The surface covered on this GIY-YIG domain-containing protein joins an acidic patch to a stretch of loop and helix bearing lysines and an exposed tyrosine. The binder is an antibody Fv. All structures and binding effects described here are inferred by computation, not observed.

Target: MFQELEKYKSSNYFTFTKDESLEEKCNAPEGASGVYLVYSVENSTKELVMVGSSGTIQNNGDLKTKNGGLYDKIVNGQQFVKSARKYTWPTQMEKENIDALEVVWYETFNTESKGIPTSVEGYVLQEFFAENNRLPRWNVAF

Starting antibody: VH: EVQLVESGGGLIQPGGSLRLSCAASGFTVGNYDMSWVRQAPGKGLEWVSVIDVRGNTDYADSVKGRFTISRDNSKNTLYLQMSSLRAEDTAVYYCARIRATALAYWGQGTMVTVSS VL: DIQMTQSPFTLSASVGDRVTITCRASQSIENLLNWYQQKPGKAPKLLIYAADLLQSGVPSRFSGSESGTDFTLTISSLQPEDFATYYCQQFFATPWTFGQGTKVEIK

Computed backbone of the complex, before any changes:
């Protein structure tokens, strides 16, 4: 549990099984900037397997917005191979015998909050590292 | 129980137009990436087109500008609108649903014959 | 376009034989290679995706492997229902291309 994320009021979660459409299941908003946490769910046990972010803050403090935001990053971002998560997550779940994913996302940068997405991603990864002495297994590097 | 049933094939003259349908059951067609693949008699498989959930499309060069992939979510049906048909378009046309990194579910196909 | 060169084009075998079919990509496609089985008058059926993952419901006698741009489908002990045509297909970039097919016939 990452207590500092509780302050971000624009947040939600979804579950995803390898036979579902990530495009249909993902409820993260387009145009939103923040972080997402991916948990594997295996026999009712949850493990954080990945942390990612969307949104880039420019030198003048403005958010560099791109189409899609958190939704696009989660669904169409490439992972494992040069193919979008909508394709590679079911494949990886099969390889690792993962029943489901639970994805929790937070909008960290908006009119009410100024959490820089990469900084908040770093906070979550730092907390994980302090507890586990490693990164989540789907984070290759940070 | 994912099912895909193609229809609308038949005999047509060169230069003609034809619309293929792919009726889906067991899932909502608008929630998945969908594709058409064809097979000329006695030949191998050829990818034709794809449509993603957001409505983005791509086509094989051999059909680009002549074929249009679309769907109607209220009817749970995928379409392939074919125009300016040529003899080399003669094939069985399959619709397919993408899962993971593959064309995982296929219909049984509908035959299109383009002949004078 | 990525060309998929499949061999052999035709293979004669007996029930119980170990059968190997190869497919070569004209460039790196990572593991984005699928194998399909097609019987006469039927739609293709997915056997293997991501080079070596077995689709649900496919018997364990089917397996896939890769080395660089070379991909192999193996049937460890051929069964009567395995006489069919087999296609490889790359999922790396559109246009998604297929090999020419390998017809496995009874000897």
């Amino acid at each position: 549990m990452f207590q500092e994320l509780e302050k971000y009021k624009s947040s939600n979660y979804f579950t995803f099984t390898k036979d579902e459409s990530l495009e249909e299941k993902c409820n993260a908003p387009e145009g939103a900037s923040g972080v997402y946490l991916v948990y594997s769910v295996e026999n009712s046990t949850k493990e954080l397997v990945m942390v990612g972010s969307s949104g880039t803050i420019q030198n003048n403090g403005d958010l560099k917005t791109k189409n899609g935001g958190l939704y696009d990053k989660i669904v169409n971002g490439q992972q494992f191979v040069k193919s979008a998560r909508k394709y590679t997550w079911p494949t990886q779940m099969e390889k690792e015998n993962i029943d489901a994913l639970e994805v929790v996302w937070y909008e960290t940068f908006n009119t009410e909050s100024k959490g820089i997405p990469t900084s908040v991603e770093g906070y979550v990864l730092q907390e994980f590292f302090a507890e586990n002495n490693r990164l989540p297994r789907w984070n290759v590097a940070f | 129980e994912v099912q895909l049933v193609e229809s609308g094939g038949g005999l047509i003259q060169p230069g003609g137009s034809l619309r293929l349908s792919c009726a889906a059951s067991g899932f909502t067609v608008g929630n998945y990436d969908m594709s058409w693949v064809r097979q000329a008699p006695g030949k191998g498989l050829e990818w034709v087109s794809v449509i993603d959930v957001r409505g983005n499309t791509d086509y094989a060069d051999s059909v680009k500008g002549r074929f249009t992939i679309s769907r109607d979510n209220s009817k749970n049906t995928l379409y392939l609108q074919m125009s300016s048909l040529r003899a080399e378009d003669t094939a069985v046309y399959y619709c397919a649903r993408i899962r993971a990194t593959a064309l995982a579910y296929w219909g049984q196909g509908t035959m299109v014959t383009v002949s004078s | 376009d990525i060309q998929m060169t499949q061999s052999p084009f035709t293979l004669s075998a007996s029930v119980g034989d170990r059968v190997t079919i190869t497919c070569r990509a004209s460039q790196s496609i990572e593991n984005l290679l699928n194998w399909y089985q097609q019987k006469p008058g039927k739609a293709p059926k997915l056997l293997i995706y991501a080079a070596d993952l077995l689709q649900s419901g496919v018997p364990s006698r089917f397996s896939g492997s890769e080395s660089g741009t070379d991909f192999t489908l193996t049937i460890s002990s051929l069964q009567p229902e395995d006489f069919a045509t087999y296609y490889c297909q790359q999922f790396f970039a559109t246009p998604w291309t297929f090999g020419q097919g390998t017809k496995v016939e009874i000897k």

Numbering is sequential along each chain. Each mutant is compared with the baseline, the best design so far.

## Heavy-chain N31Y and Y32F

In CDR-H1, Asn31 makes a backbone hydrogen bond to target Ser21 and rests against Glu24, while Tyr32 touches Ser21. The double mutant scores level with the baseline and is not kept. The new rings also reach target Glu23 and Glu20, but heavy-chain Val53 loses its backbone bond to Glu23, perhaps offsetting any gain.

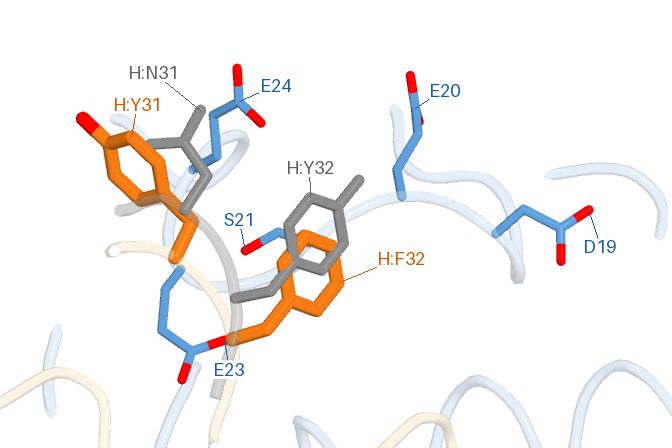
Heavy-chain N31Y and Y32F near target Ser21 and Glu24, with old side chains gray, new ones orange and target residues blue. These views use one predicted model apiece and draw its polar contacts as dashes; only those that persist from model to model count as bonds in the text.

## Heavy-chain Y32F and R99K

Tyr32 lies against target Ser21; Arg99, in CDR-H3, binds Asp19 through a salt bridge and hydrogen-bonds to the Lys18 backbone. Predicted affinity is lower. Lys99 keeps only the salt bridge, and light-chain Tyr49 leaves target Thr91. Either loss might contribute, and neither mutation is isolated.

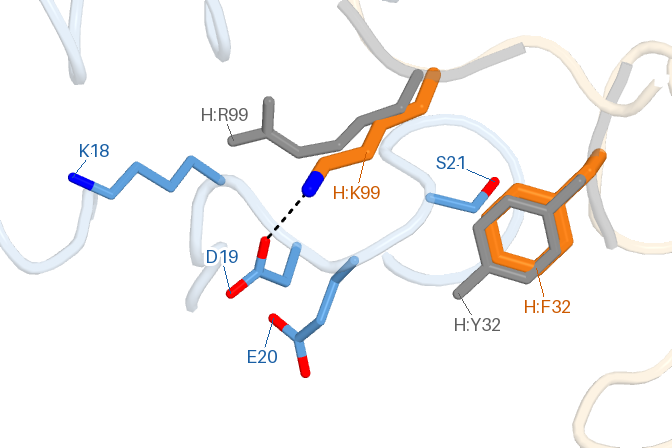
Heavy-chain Y32F and R99K beside target Lys18 to Ser21.

## Light-chain F91Y

Phe91, in CDR-L3, packs against target Tyr87. Adding a hydroxyl is predicted to be very harmful. No reliable binding arrangement emerges, so the cause is uncertain; the hydroxyl may lack room or a polar partner.

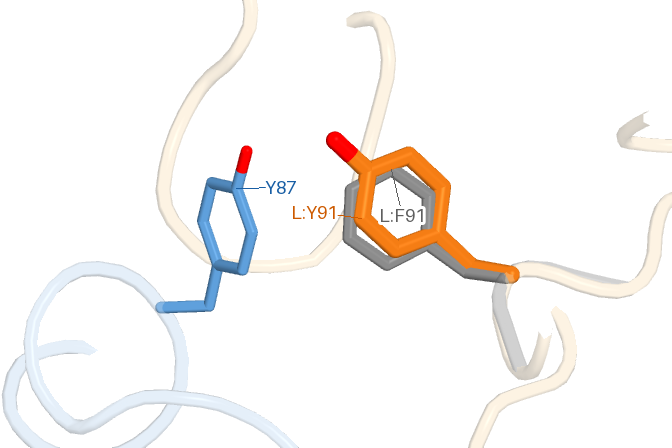
Light-chain F91Y, overlaid on the baseline pose, beside target Tyr87.

## Light-chain L53R

Leu53, in CDR-L2, lies across target Thr91, Glu94 and Lys95. The mutant ranks far worse, and its placement on the target is uncertain. A long, positive side chain may be poorly suited to the neighborhood of Lys95.

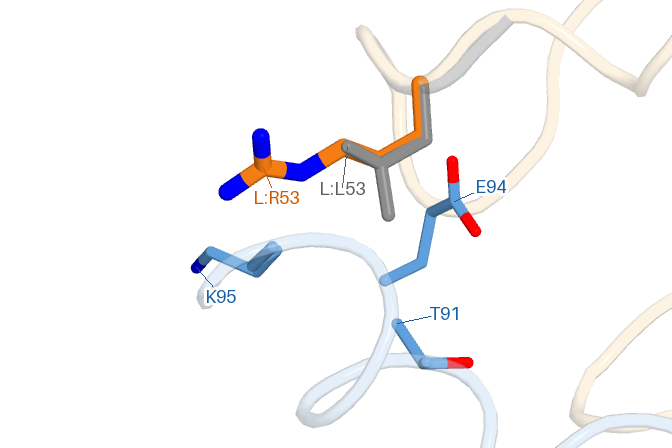
Light-chain L53R, overlaid on the baseline pose, near target Thr91, Glu94 and Lys95.

## Heavy-chain D33T and V53A

Asp33 pairs with target Lys86 and hydrogen-bonds to Tyr87, but sits near the like charge of Glu23. Val53, in CDR-H2, contacts Glu23. The mutant scores above the baseline and replaces it. Thr33 hydrogen-bonds to Glu23, Ala53 preserves valine's contacts, and heavy-chain Asp52 takes over the Lys86 salt bridge. Relief of repulsion is plausible, though the two mutations cannot be separated.

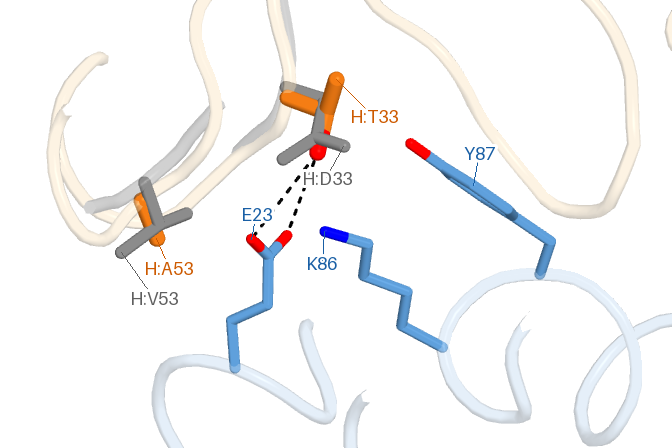
Heavy-chain D33T and V53A near target Glu23, Lys86 and Tyr87.

## Heavy-chain R99T and light-chain L32Y

Arg99 pairs with target Asp19, and Leu32, in CDR-L1, touches Val81 and Ser83. Predicted affinity is much lower. The complex cannot be modelled with confidence, leaving it open whether the shorter threonine, the bulkier tyrosine or both are responsible.

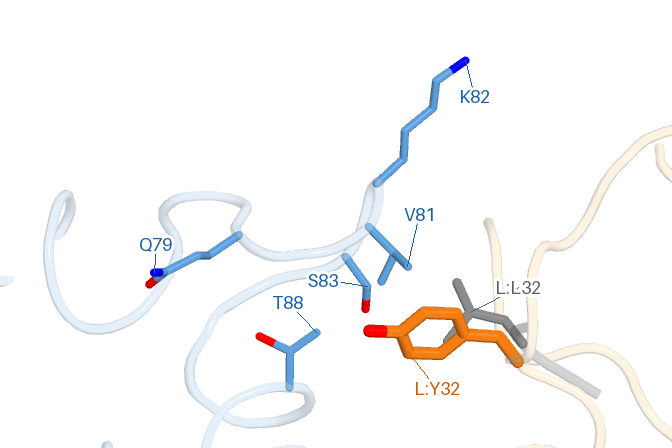
Light-chain L32Y near target Val81, Lys82 and Ser83.

## Heavy-chain N31Y

Asn31 now hydrogen-bonds to target Glu24 as well as Ser21. Alone on this baseline, N31Y ranks better and is carried forward. Tyr31 retains the Ser21 backbone bond and packs on Glu24 without bonding to it, while heavy-chain Thr33 and Ala53 lose their bonds to Glu23. These contacts do not explain the improvement.

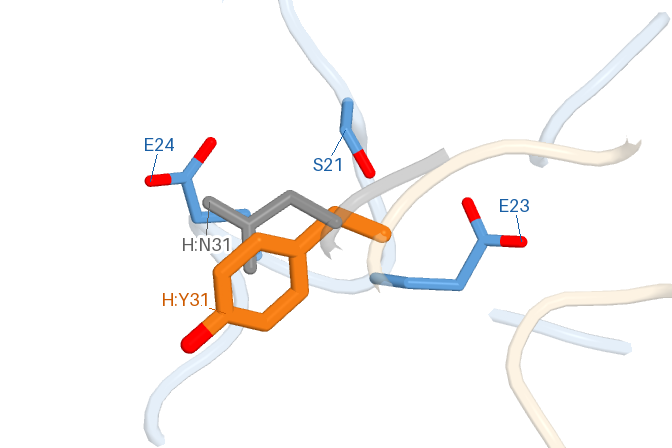
Heavy-chain N31Y near target Ser21, Glu23 and Glu24.

## Heavy-chain R99Q

Arg99 engages target Asp19 and the Lys18 backbone. Glutamine is predicted to be harmless, though no better, so arginine stays. Gln99 keeps the backbone bond without the salt bridge, suggesting that positive charge is dispensable here.

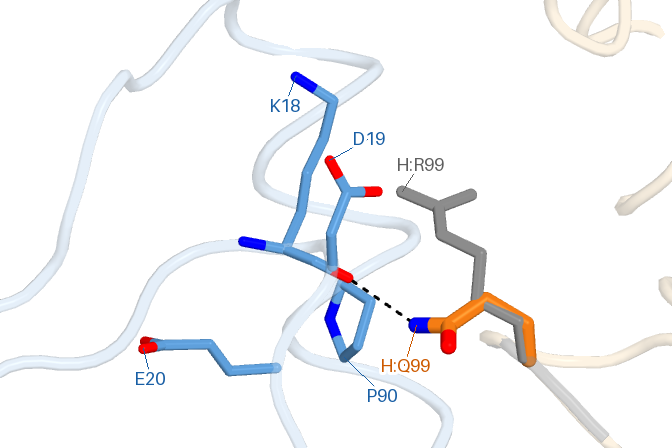
Heavy-chain R99Q near target Lys18, Asp19 and Glu20.

## Heavy-chain T33I

In the current baseline, Thr33 touches target Tyr87 and hydrogen-bonds to it. The mutant scores far below that design. Ile33 packs against Lys86 and Tyr87, and heavy-chain Ala100 settles on target Pro90, but the hydrogen bond is gone. A larger, nonpolar side chain probably fits badly among these polar groups.

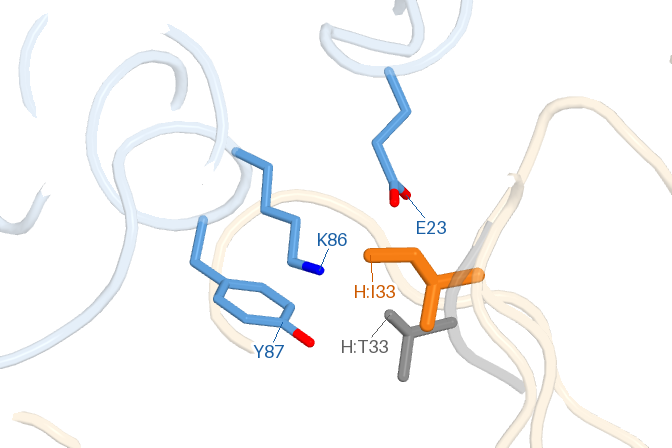
Heavy-chain T33I near target Glu23, Lys86 and Tyr87.

## Heavy-chain I98V and A100F

In CDR-H3, Ile98 contacts target Tyr87, while Ala100 only grazes Tyr87, Pro90 and Thr91. The pair is predicted to be helpful and enters the baseline. Val98 still meets Tyr87, Phe100 covers Pro90, Thr91 and Glu94, and light-chain Leu32 gains contact with target Ser83. The ring plausibly fills unused space along the helix, although I98V may contribute.

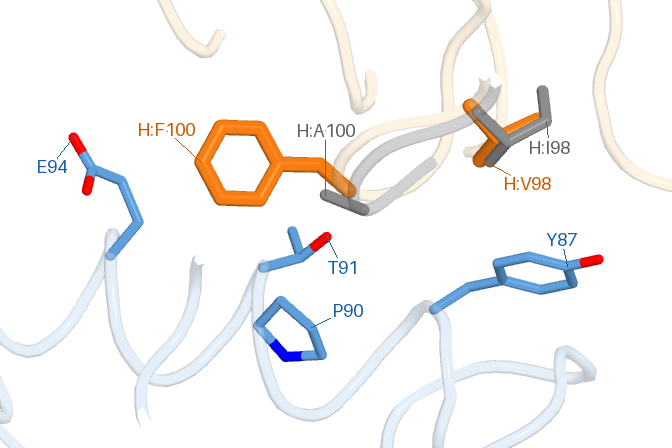
Heavy-chain I98V and A100F near target Tyr87, Pro90, Thr91 and Glu94.

## Heavy-chain Y31H and D52E

Tyr31 contacts target Ser21 and Glu24; Asp52, in CDR-H2, pairs with Lys86 but lies close to Glu23. Predicted affinity is higher, and both mutations are kept. His31 adds a hydrogen bond to Glu24, while the longer Glu52 holds Lys86 without approaching Glu23 so closely. Either could account for the gain.

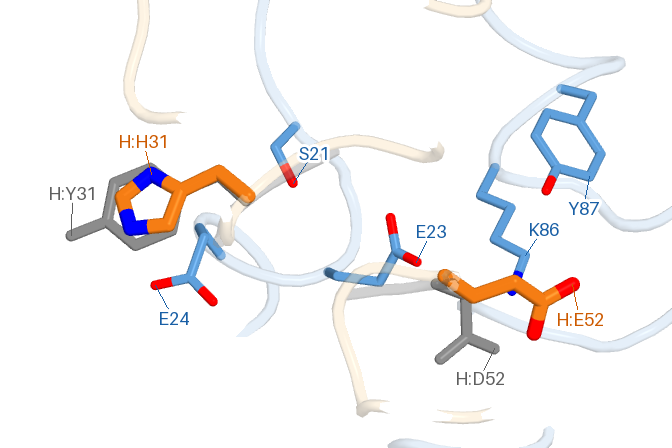
Heavy-chain Y31H and D52E near target Glu23, Glu24 and Lys86.

## Heavy-chain Y32K

Tyr32 now hydrogen-bonds to the backbone of target Asp19 and lies over Glu20 and Ser21. The mutant ranks worse. Lys32 keeps the bond but loses the packing, despite new target contacts from heavy-chain Glu52 and Arg54. Even beside acidic residues, a ring appears more useful here than a positive charge.

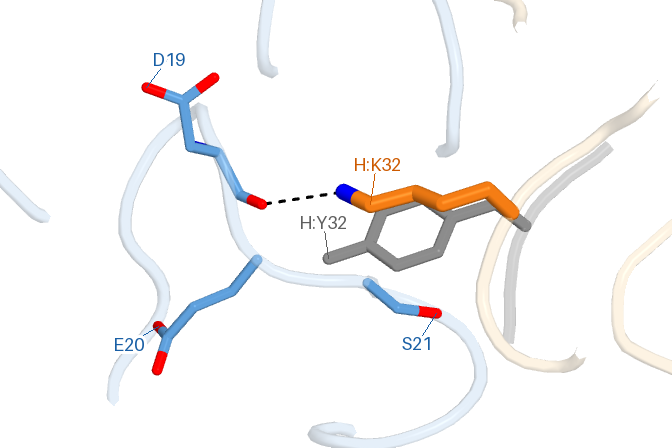
Heavy-chain Y32K beside target Asp19, Glu20 and Ser21.

## Heavy-chain Y32F and light-chain L53G

Tyr32 contacts target Asp19 through Ser21, while Leu53 now touches only Lys95. Predicted affinity is essentially unchanged, and the baseline stands. Phe32 preserves the packing without the hydrogen bond, and Gly53 makes no lasting contact. Unless their effects cancel, neither the hydroxyl nor the leucine contributes much.

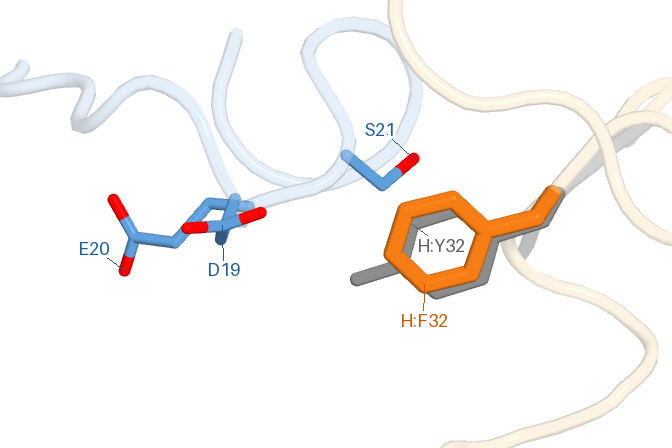
Heavy-chain Y32F beside target Asp19, Glu20 and Ser21.

## Heavy-chain Y32S and light-chain A50V

Tyr32 covers the same acidic loop, and Ala50, in CDR-L2, just brushes target Thr91. Together the mutations are predicted to be very harmful. Ser32 disengages, and Val50 packs on Thr91 as heavy-chain Thr101 loses its backbone bond there. Heavy-chain Arg99 gains contacts with target Lys18 and Asp19, but the missing ring, crowding at Thr91 or both may outweigh them.

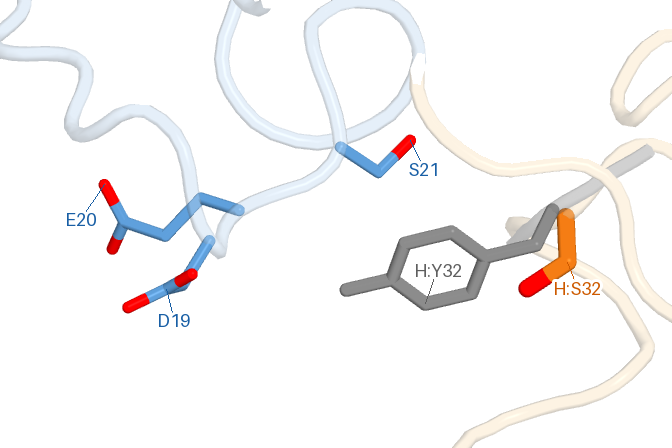
Heavy-chain Y32S beside target Asp19, Glu20 and Ser21.

## Heavy-chain H31N

His31 hydrogen-bonds to target Ser21 and Glu24. Restoring asparagine gives about the same ranking, so histidine remains. Asn31 loses only the hydrogen bond to Glu24, which therefore seems to matter little.

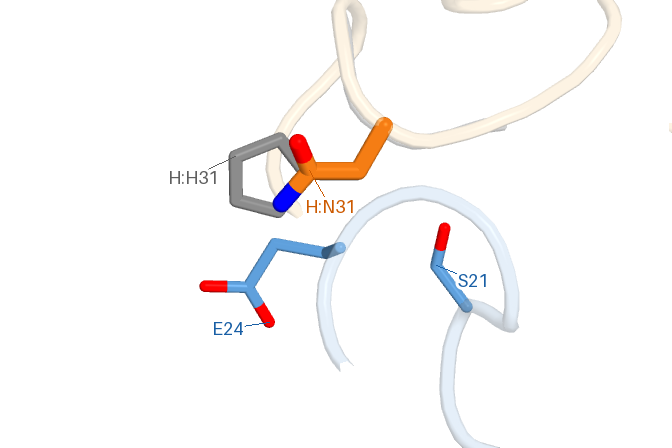
Heavy-chain H31N near target Ser21 and Glu24.

## What the target wants

The best design carries heavy-chain N31H, D33T, D52E, V53A, I98V and A100F, with the light chain unchanged. It ranks far better than the start, and its interface is predicted with confidence.

Final antibody: VH: EVQLVESGGGLIQPGGSLRLSCAASGFTVGHYTMSWVRQAPGKGLEWVSVIEARGNTDYADSVKGRFTISRDNSKNTLYLQMSSLRAEDTAVYYCARVRFTALAYWGQGTMVTVSS VL: DIQMTQSPFTLSASVGDRVTITCRASQSIENLLNWYQQKPGKAPKLLIYAADLLQSGVPSRFSGSESGTDFTLTISSLQPEDFATYYCQQFFATPWTFGQGTKVEIK

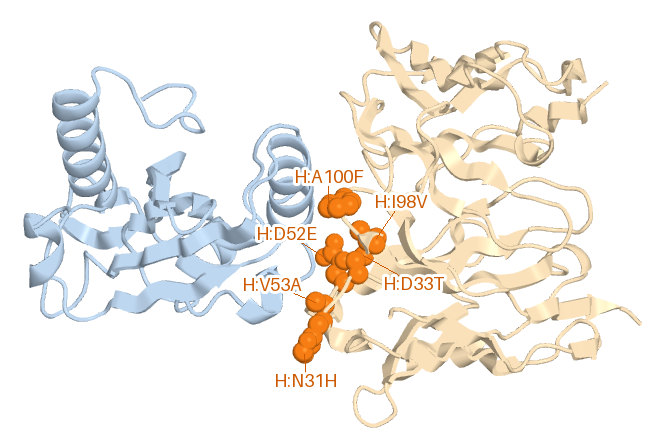
The final complex, with the target pale blue, the binder pale orange and mutated side chains as orange spheres.

The predictions favor surrounding target Tyr87 with light-chain Phe91 and heavy-chain Val98, Thr101 and a small, polar, uncharged residue at 33. Heavy-chain Phe100 covers the adjoining helix, while light-chain Glu30, Leu32 and Phe92 hold the loop from target Val81 to Ser83.

On the acidic side, they favor an aromatic ring at heavy-chain 32 and a carboxylate at heavy-chain 52 that reaches target Lys86 while avoiding Glu23. Heavy-chain Arg54 pairs with target Glu30 throughout the comparison of first and final designs, but is untested. Heavy-chain 31 accepts several side chains, and 99 accepts arginine or glutamine.

The predictions argue against isoleucine at heavy-chain 33, lysine at heavy-chain 32, tyrosine at light-chain 91 and arginine at light-chain 53. Nearby acidic target residues do not by themselves justify adding positive charge.